Tuning an antibody Fv against a Rhodoblastus transporter

The binder covers a patch of short strands and connecting loops on a Rhodoblastus transporter, or possibly one domain of it. The surface is rich in isoleucine, valine and glycine, with a few charged side chains among them.

Target sequence: MRISARNSIAGKVIGIRHSANTAHVDISIVGTILTAEVTNETVEELDLKIGDKVYAVVKPNDIMLGID

Starting Fv: VH: QVQLVQSGAEVKKPGASVKVSCKASGYTFDYYYLSWVRQAPGQGIEWMGWIFSGDDDTNYAQKVQGRVTMTTDRSTSTAYMDLRSLRSDDTAVYYCARYLDEKDSSGNYLYSKMVWGQGTTVTVSS VL: DVVMTQSPLSLPVTLGQPASISCRSSQSIVNIFGMTLLNWFQQRPGQSPRRLIYKVSNRDSGVPDRFSGSGSGTDFTLKISRVEAEDVGFYYCMQILDGLSTFGGGTKVEIK

Co-folded model of the target and the binder:
Amino acid sequence: MRISARNSIAGKVIGIRHSANTAHVDISIVGTILTAEVTNETVEELDLKIGDKVYAVVKPNDIMLGID
Amino acid sequence: QVQLVQSGAEVKKPGASVKVSCKASGYTFDYYYLSWVRQAPGQGIEWMGWIFSGDDDTNYAQKVQGRVTMTTDRSTSTAYMDLRSLRSDDTAVYYCARYLDEKDSSGNYLYSKMVWGQGTTVTVSS
Amino acid sequence: DVVMTQSPLSLPVTLGQPASISCRSSQSIVNIFGMTLLNWFQQRPGQSPRRLIYKVSNRDSGVPDRFSGSGSGTDFTLKISRVEAEDVGFYYCMQILDGLSTFGGGTKVEIK
């Protein structure tokens, strides 16, 4: 899968917290932590582990605009 | 609790190298970025780079790119900053730093404090 | 590179009065998730820097509520509502964008 640099930030997995059907994956980017919510199946399919390099991706349709 | 303890002061001549250490304790070293910064006498703070302790992935400031190497020894929970081809304007106090993360009752991260090493004075003089 | 410009360079203040420090970036520092990673640091004489504010307006743990941060886009402000003697020292803004950081040049706060 090809990911545009415009719509992604590279980070490292620093936490994976499972619940019934979903997991919260904490991603360290420099200066802050992002949290992604994914299915437990996705965690298993990607074999996500602490320390893995990942890309946090923003879909164009998820972008919101604000104005003062 | 969380501590960053740096190596002692260094005096170097132009053209030499210096390697500053930063020993971490009180947290899982492999899971976090460390930052290196420096401050020349009477000057402001200059960022040098970030390193991820889990795999030594790095980002360096452009001003020091090509002269700096940041590494870790995960077995001793120690980060290193190696600066080569020293010049007199590299005279500074060098600091390592990291965020102290806390979690709320739901397990969400709170970035509520930053931890600094005590500083390492490097003097470059003829 | 993102350049961070602070003003004033020196800020003499009267105890108990407000103080305001400006920081301007050479370009927007808002990342693709709409986050602005703008920090403020205090450095008292002879000490390591201490973070006061992260993400523009959030105080670090243990930072008194007389410190506040604000701003957006390229213009940011640190305010001290009532300056105390212990607030003497240097103040720096710092940004993080795309894994790179830059500090402002610093503002010296001193009691007049």
């Amino acid at each position: 899968m090809r990911i545009s640099a415009r719509n992604s930030i590279a980070g490292k997995v620093i936490g994976i917290r499972h619940s019934a059907n979903t997991a919260h994956v904490d991603i360290s980017i420099v200066g802050t932590i992002l949290t992604a919510e994914v299915t437990n199946e996705t965690v298993e399919e990607l074999d996500l582990k602490i320390g893995d390099k990942v890309y946090a991706v923003v879909k164009p349709n998820d972008i919101m605009l604000g104005i003062d | 609790q969380v501590q960053l303890v740096q190596s002692g002061a260094e005096v170097k001549k132009p053209g030499a190298s210096v390697k500053v250490s930063c020993k971490a304790s009180g947290y899982t070293f492999d899971y976090y970025y460390l930052s290196w910064v420096r401050q020349a006498p009477g000057q402001g703070i200059e960022w040098m780079g970030w390193i991820f302790s889990g795999d030594d992935d790095t980002n360096y400031a452009q001003k020091v790119q090509g002269r700096v190497t940041m590494t870790t020894d995960r077995s001793t929970s120690t980060a290193y900053m190696d600066l080569r081809s020293l010049r007199s304007d590299d005279t500074a106090v060098y600091y390592c730093a990291r965020y102290l993360d806390e979690k709320d009752s739901s397990g969400n991260y709170l970035y509520s404090k930053m931890v600094w090493g005590q500083g390492t004075t490097v003097t470059v003089s003829s | 590179d993102v350049v961070m410009t602070q003003s004033p360079l020196s800020l003499p203040v009267t105890l108990g009065q407000p103080a305001s420090i400006s920081c301007r970036s050479s370009q927007s520092i808002v990342n693709i998730f709409g986050m602005t990673l703008l920090n403020w640091f205090q450095q008292r004489p002879g000490q390591s820097p201490r973070r006061l504010i992260y993400k523009v307006s959030n105080r670090d743990s243990g930072v008194p509520d007389r410190f506040s941060g604000s701003g957006s886009g390229t213009d940011f402000t640190l305010k001290i509502s009532r300056v105390e003697a212990e607030d003497v020292g240097f103040y720096y803004c710092m940004q993080i964008l795309d894994g790179l950081s830059t500090f402002g040049g610093g503002t010296k706060v001193e009691i007049k």

Structures and outcomes here all come from a prediction model, so real binding could differ. H: and L: mark the binder's heavy and light chains, and unprefixed residues belong to the target. Numbering runs sequentially along each chain, without an antibody scheme. Each mutant is compared with the parent sequence, meaning the best design so far.

The first mutant combines H:Y99E and H:Y109M in CDR-H3, where H:Tyr99 rests on Gly31 and H:Tyr109 on Ile14, Asp26 and Ile33. It ties with the parent in silico and is not kept. The glutamate only grazes Gly31 and Thr32 and the methionine finds no lasting contact, suggesting that neither ring is essential here.

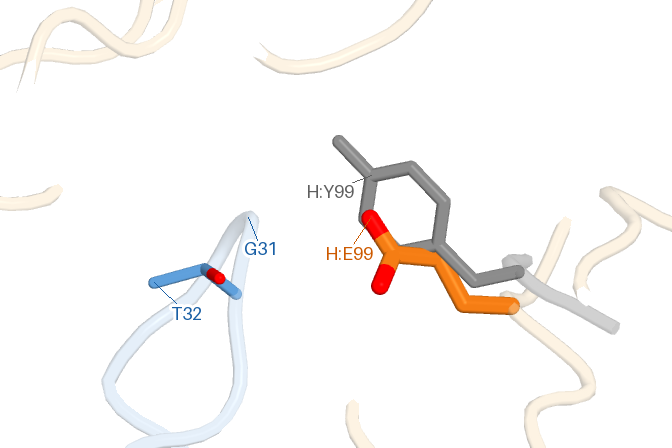
H:Y99E near Gly31 and Thr32, with the old side chain gray, the new one orange and target residues blue. Dashes in these pictures mark polar contacts in a single prediction; the text follows the consensus of the predictions, so the two can differ.

Next come L:I32L and L:F33Q in CDR-L1. L:Ile32 lies against Asn7, Ser8, Ile9 and Val58, and L:Phe33 against Ile9, Leu34, Ala56 and Val58. This mutant underperforms in silico, and the model cannot place it reliably. A polar amide probably suits that greasy patch poorly, though the leucine may share the blame.

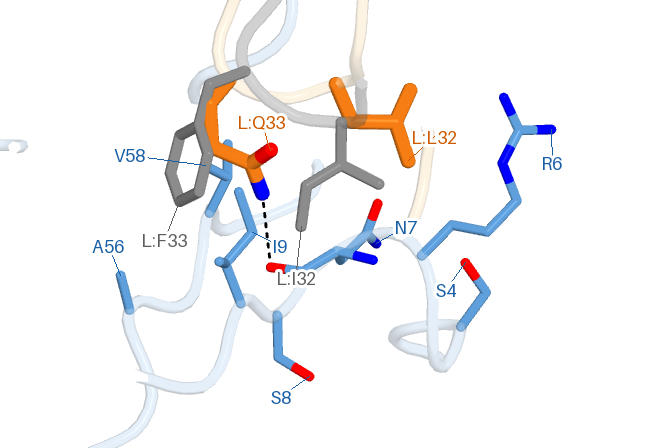
L:I32L and L:F33Q near Asn7, Ile9, Ala56 and Val58.

H:D101I replaces a CDR-H3 aspartate that has no regular target contact. It outperforms in silico and becomes the parent. The isoleucine meets Ile14 and Ile33, likely covering nonpolar surface that a carboxylate would not suit. Nearby, H:Asn108 gains a hydrogen bond to Arg17, H:Tyr111 gains one to Ser28, and H:Tyr109 reaches Gly15.

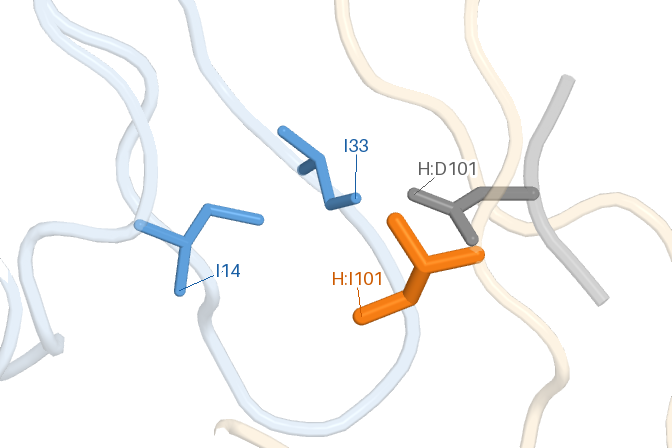
H:D101I beside Ile14 and Ile33.

H:Y31I, H:Y33F, H:Y99D and H:N108A arrive together. In CDR-H1, H:Tyr31 touches Ile14, Ile50 and Gly51, and H:Tyr33 touches Ser28, Ile29 and Val30. H:Tyr99 sits on Gly31, and H:Asn108 bonds to Arg17. The result is level in silico, so the parent stays. Isoleucine and phenylalanine preserve most of the packing, while the Gly31 contact and Arg17 bond go. A new backbone hydrogen bond between H:Tyr109 and Asp26 may compensate.

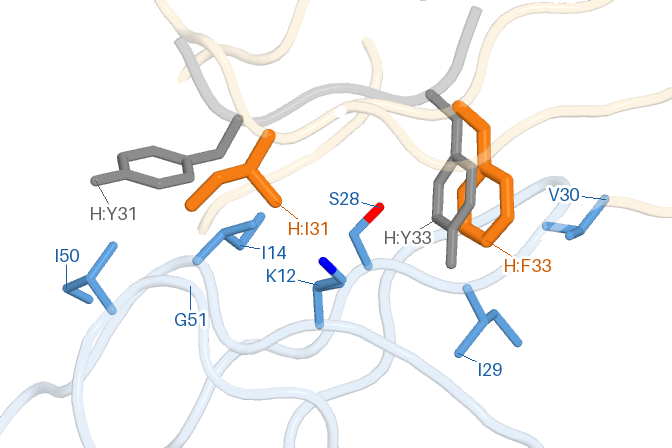
H:Y31I and H:Y33F near Ile14, Ser28, Val30 and Ile50.

Another mutant carries H:D57E, H:Y109R, H:S112L and L:I96Y. H:Asp57 in CDR-H2 forms salt bridges with Lys12 and Lys53, H:Tyr109 covers Ile14, Gly15, Asp26 and Ile33, H:Ser112 has no steady partner, and L:Ile96 in CDR-L3 touches Val30. It outperforms in silico, and all four are carried forward.

The pose shifts. Glutamate keeps both salt bridges, arginine makes no lasting contact, leucine settles on Gly31, Thr32 and Ile33, and tyrosine meets Gly31. H:Tyr33 trades Ile29 for Lys12, H:Phe52 reaches Gly51 and H:Leu110 reaches Asp26, while H:Ile101 loses Ile33 and H:Gly107 loses a backbone bond to Arg17. The added leucine packing is a plausible benefit, but no substitution is isolated.

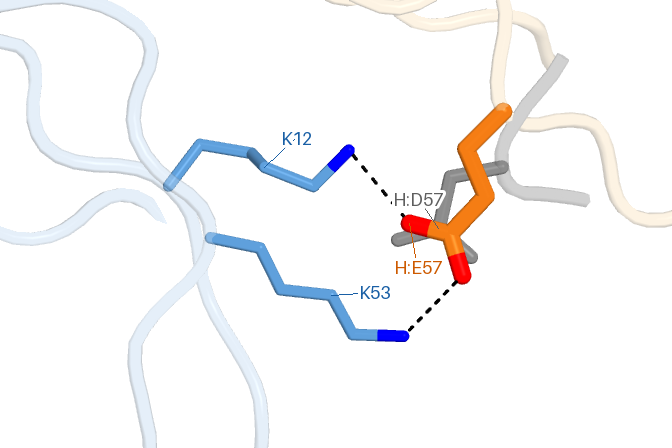
H:D57E with Lys12 and Lys53.

H:Y111F is then tried with L:N31I, L:Y96R and L:G99P. H:Tyr111 brushes Ile33, L:Asn31 lies against Ile9, L:Tyr96 meets Gly31, and L:Gly99 has no stable contact. In silico the mutant underperforms badly, with no dependable placement. Proline could distort CDR-L3, or arginine could put charge against an uncharged loop.

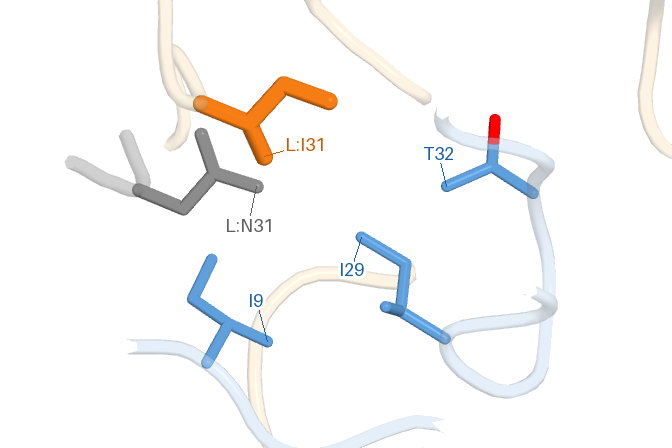
L:N31I overlaid on the parent pose, near Ile9, Ile29 and Thr32.

H:F52W enlarges the CDR-H2 ring that lies against Lys12 and Gly51. It matches the parent in silico and is set aside. Tryptophan adds Ile14 and H:Tyr33 gains a hydrogen bond to Lys12, but H:Asp55 loses its salt bridge to that lysine, so the changes may cancel.

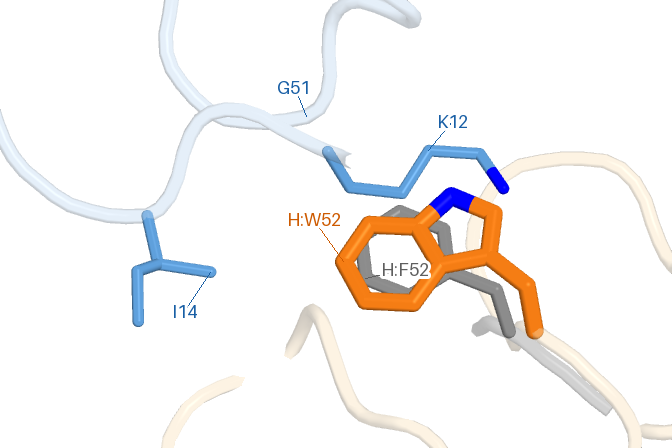
H:F52W among Lys12, Ile14 and Gly51.

The next set is H:Y33F, H:F52Y, H:T58A and H:L112R. H:Tyr33 contacts Lys12, Ser28 and Val30, H:Phe52 contacts Lys12 and Gly51, H:Thr58 has no regular partner, and H:Leu112 covers Gly31, Thr32 and Ile33. It underperforms heavily in silico, leaving the pose uncertain. Arginine in the leucine's snug, uncharged site is a reasonable suspect, though not a proven one.

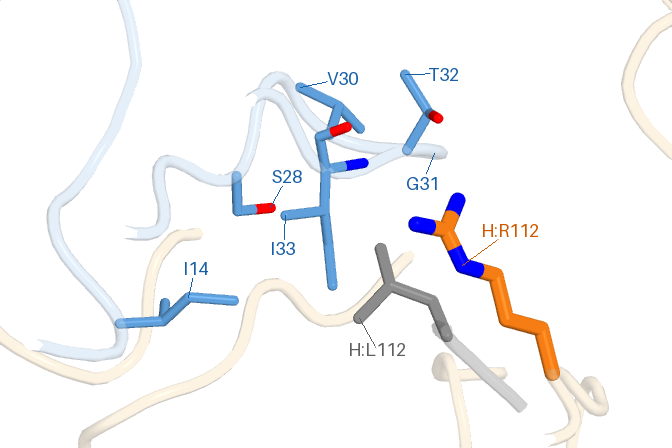
H:L112R overlaid on the parent pose, near Gly31, Thr32 and Ile33.

H:Y111W swaps a tyrosine that just skims Ile33. Performance in silico is essentially unchanged, and the parent stands. Tryptophan also only skims Ile33, so its extra area apparently goes unused.

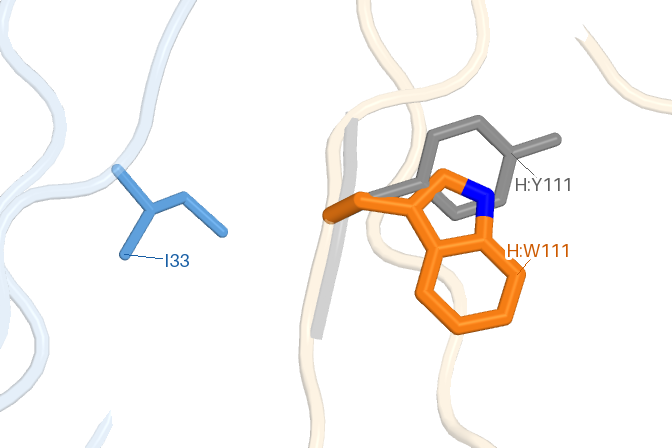
H:Y111W beside Ile33.

L:M35E alters the CDR-L1 methionine resting on Leu34. The mutant underperforms by a wide margin in silico. Glutamate loses Leu34 and hardly reaches Thr32. This substitution stands alone, and the likely cost is replacing nonpolar packing with a charge that has no partner.

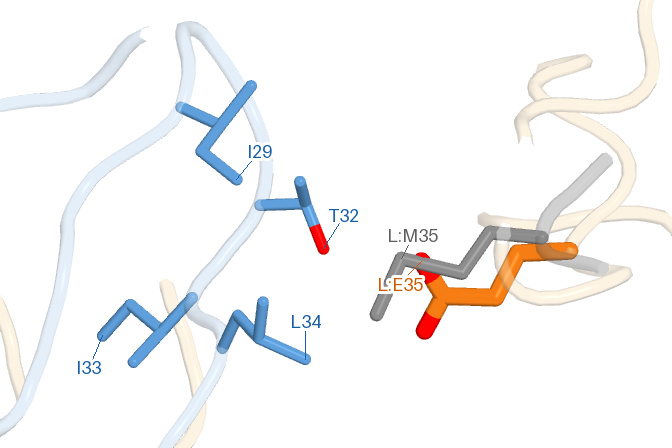
L:M35E near Thr32 and Leu34.

H:F29P, H:Y33R, H:F52M and L:F33L replace four aromatics. H:Phe29 touches Ile50, H:Tyr33 touches Lys12, Ser28 and Val30, and H:Phe52 touches Lys12 and Gly51. L:Phe33 spans Ile9, Leu34 and Ala56 through Val58. The mutant underperforms severely in silico, and no reliable complex emerges. Lost ring packing, proline strain or arginine repelling Lys12 could each contribute.

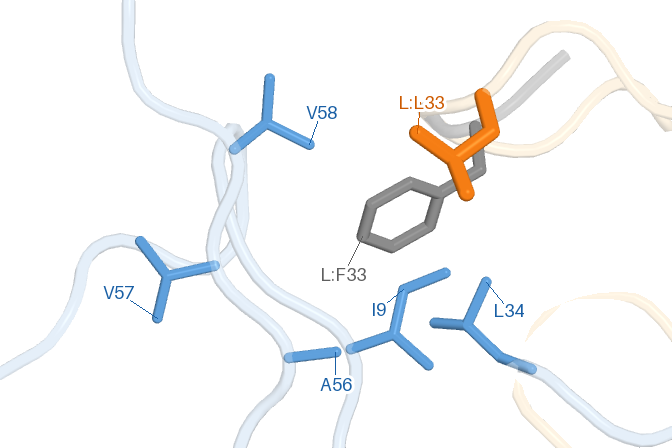
L:F33L overlaid on the parent pose, near Ile9, Leu34, Ala56 and Val58.

H:F52L puts an aliphatic side chain where the ring meets Lys12 and Gly51. It underperforms in silico. Leucine keeps only Lys12, H:Tyr33 loses Lys12 and Ser28, and H:Glu57 loses its Lys12 salt bridge, although H:Leu110 gains Ile14. Since tryptophan is tolerated, a broad ring may help organize the contacts around this lysine.

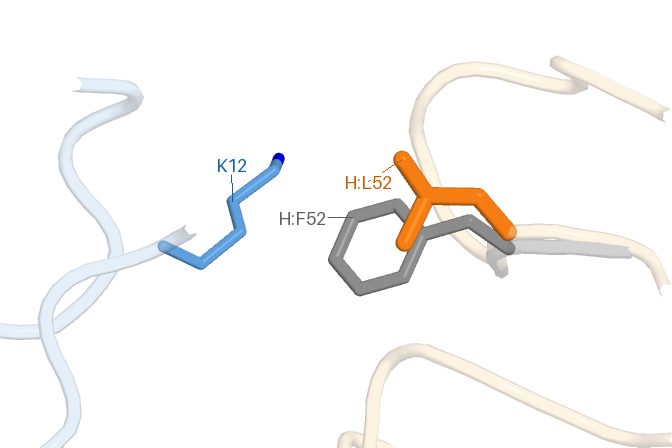
H:F52L beside Lys12, with the parent overlaid on the mutant's pose.

H:F52W returns with H:L110Y, L:I32P and L:L37K. H:Phe52 contacts Lys12 and Gly51, H:Leu110 contacts Asp26, L:Ile32 covers Asn7 through Ile9 plus Val58, and L:Leu37 grazes Thr32. This combination underperforms sharply in silico and cannot be placed with confidence. Tryptophan alone is neutral, which points toward the others, perhaps proline reshaping CDR-L1.

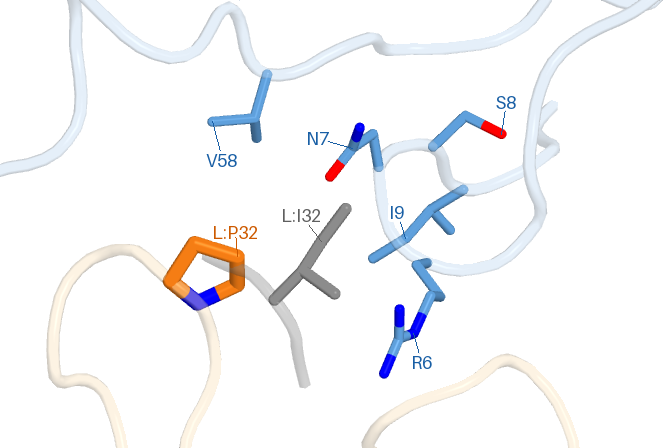
L:I32P overlaid on the parent pose, near Asn7, Ser8, Ile9 and Val58.

H:F52W is also paired with L:L37D, changing the ring on Lys12 and Gly51 and the CDR-L1 leucine at the edge of Thr32. The pair outperforms in silico and becomes the parent. Tryptophan keeps both contacts, and aspartate sits more firmly against Thr32. H:Tyr33 bonds to Lys12, H:Tyr99 gains Val30 and H:Leu110 gains Ile14, while the H:Asp55 salt bridge and the L:Tyr96 contact with Gly31 disappear. Given tryptophan's neutral result alone, aspartate probably contributes, perhaps by suiting the polar threonine, but it may need its companion.

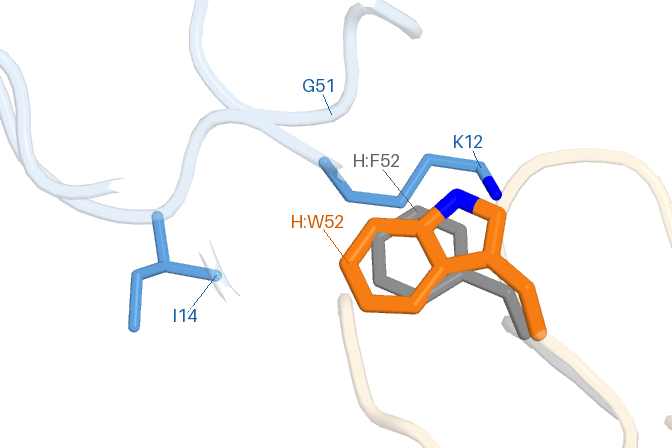
H:F52W with Lys12, Ile14 and Gly51.

H:Y33L and H:W52Q change both rings at Lys12. H:Tyr33 hydrogen-bonds to it and touches Ser28 and Val30, while H:Trp52 also touches Gly51. In silico this mutant underperforms greatly, with an unresolved pose. Losing both flat surfaces and the hydroxyl probably leaves the lysine poorly held.

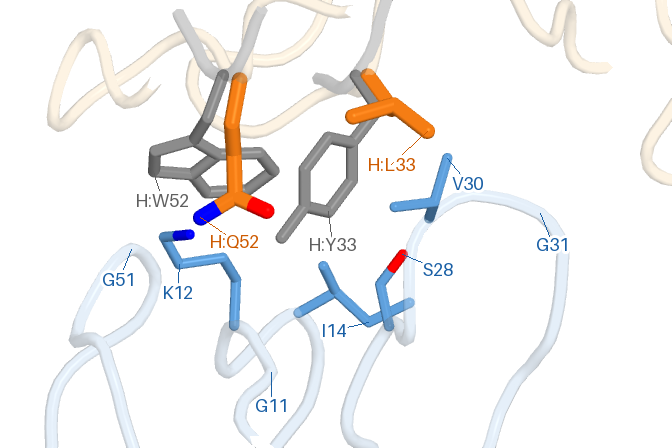
H:Y33L and H:W52Q overlaid on the parent pose, near Lys12, Ser28, Val30 and Gly51.

H:E57Q and H:L110M affect the salt bridges to Lys12 and Lys53 and the packing against Ile14 and Asp26, respectively. The mutant underperforms steeply in silico and has no trustworthy pose. Removing the charge facing two lysines seems the likelier cause, although methionine is not tested separately.

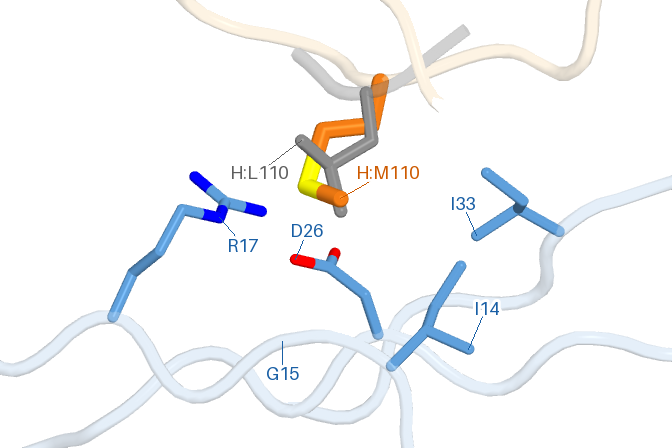
L110M on the heavy chain, near Ile14, Arg17, Asp26 and Ile33.

L:K55T shortens a CDR-L2 lysine lying against Thr32. It comes out even in silico and is not adopted. The new threonine makes only glancing contact, so that packing seems to matter little.

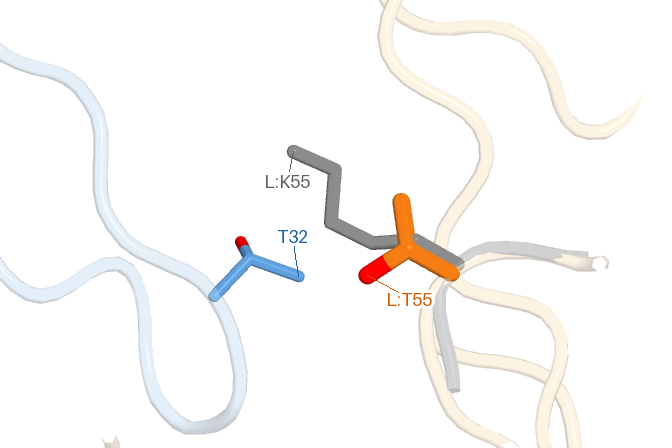
L:K55T beside Thr32.

H:G107Q and H:K113S change CDR-H3 residues without steady target contacts. The mutant underperforms drastically in silico, and its placement is uncertain. Contacts do not explain this, though the loop's shape might depend on either residue.

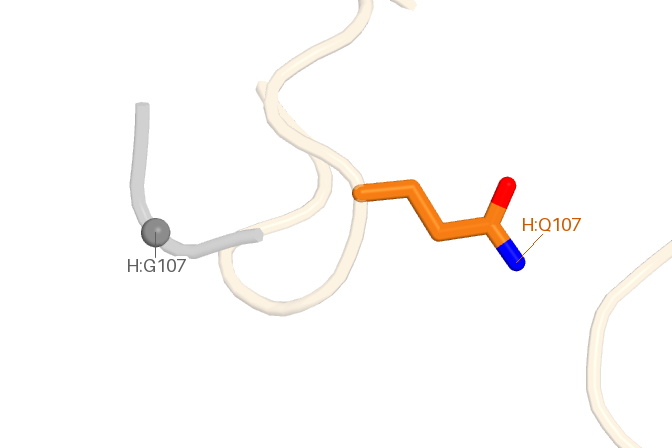
H:G107Q overlaid on the parent pose, with no target residue close enough to draw.

The best design overall carries H:F52W, H:D57E, H:D101I, H:Y109R, H:S112L, L:L37D and L:I96Y. It far outperforms the start in silico, with moderate confidence in the predicted interface.

Final Fv: VH: QVQLVQSGAEVKKPGASVKVSCKASGYTFDYYYLSWVRQAPGQGIEWMGWIWSGDDETNYAQKVQGRVTMTTDRSTSTAYMDLRSLRSDDTAVYYCARYLIEKDSSGNRLYLKMVWGQGTTVTVSS VL: DVVMTQSPLSLPVTLGQPASISCRSSQSIVNIFGMTDLNWFQQRPGQSPRRLIYKVSNRDSGVPDRFSGSGSGTDFTLKISRVEAEDVGFYYCMQYLDGLSTFGGGTKVEIK

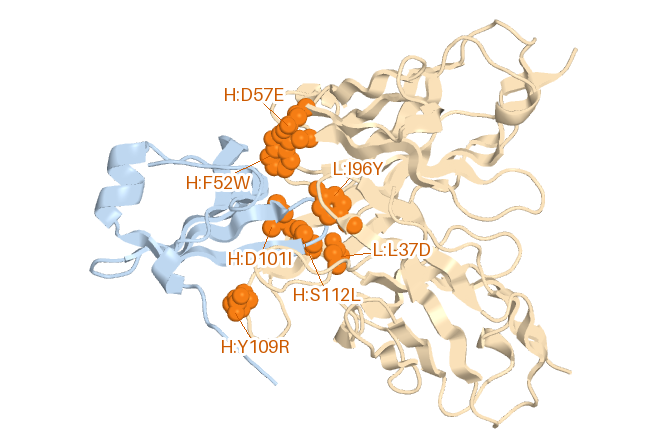
The final complex, with the target pale blue, the binder pale orange and changed side chains as orange spheres.

The predictions favor nonpolar side chains over this target's hydrophobic surface: L:Ile32 and L:Phe33 around Ile9 and Val58, L:Met35 on Leu34, H:Ile101 on Ile14, and H:Leu112 along Gly31 to Ile33. Around Lys12 they favor aromatic rings at H:33 and H:52, plus an acid at H:57 that also reaches Lys53. Aspartate at L:37 fits beside Thr32, at least alongside H:Trp52, while H:99, H:109 and L:55 appear more forgiving.

The clearest things to avoid are an acid at L:35 and leucine in place of the ring at H:52. Combined mutants also argue, less directly, against polar replacements at hydrophobic contacts, neutralizing H:57, introducing loop prolines, and assuming that a CDR-H3 residue is dispensable because it does not touch the target.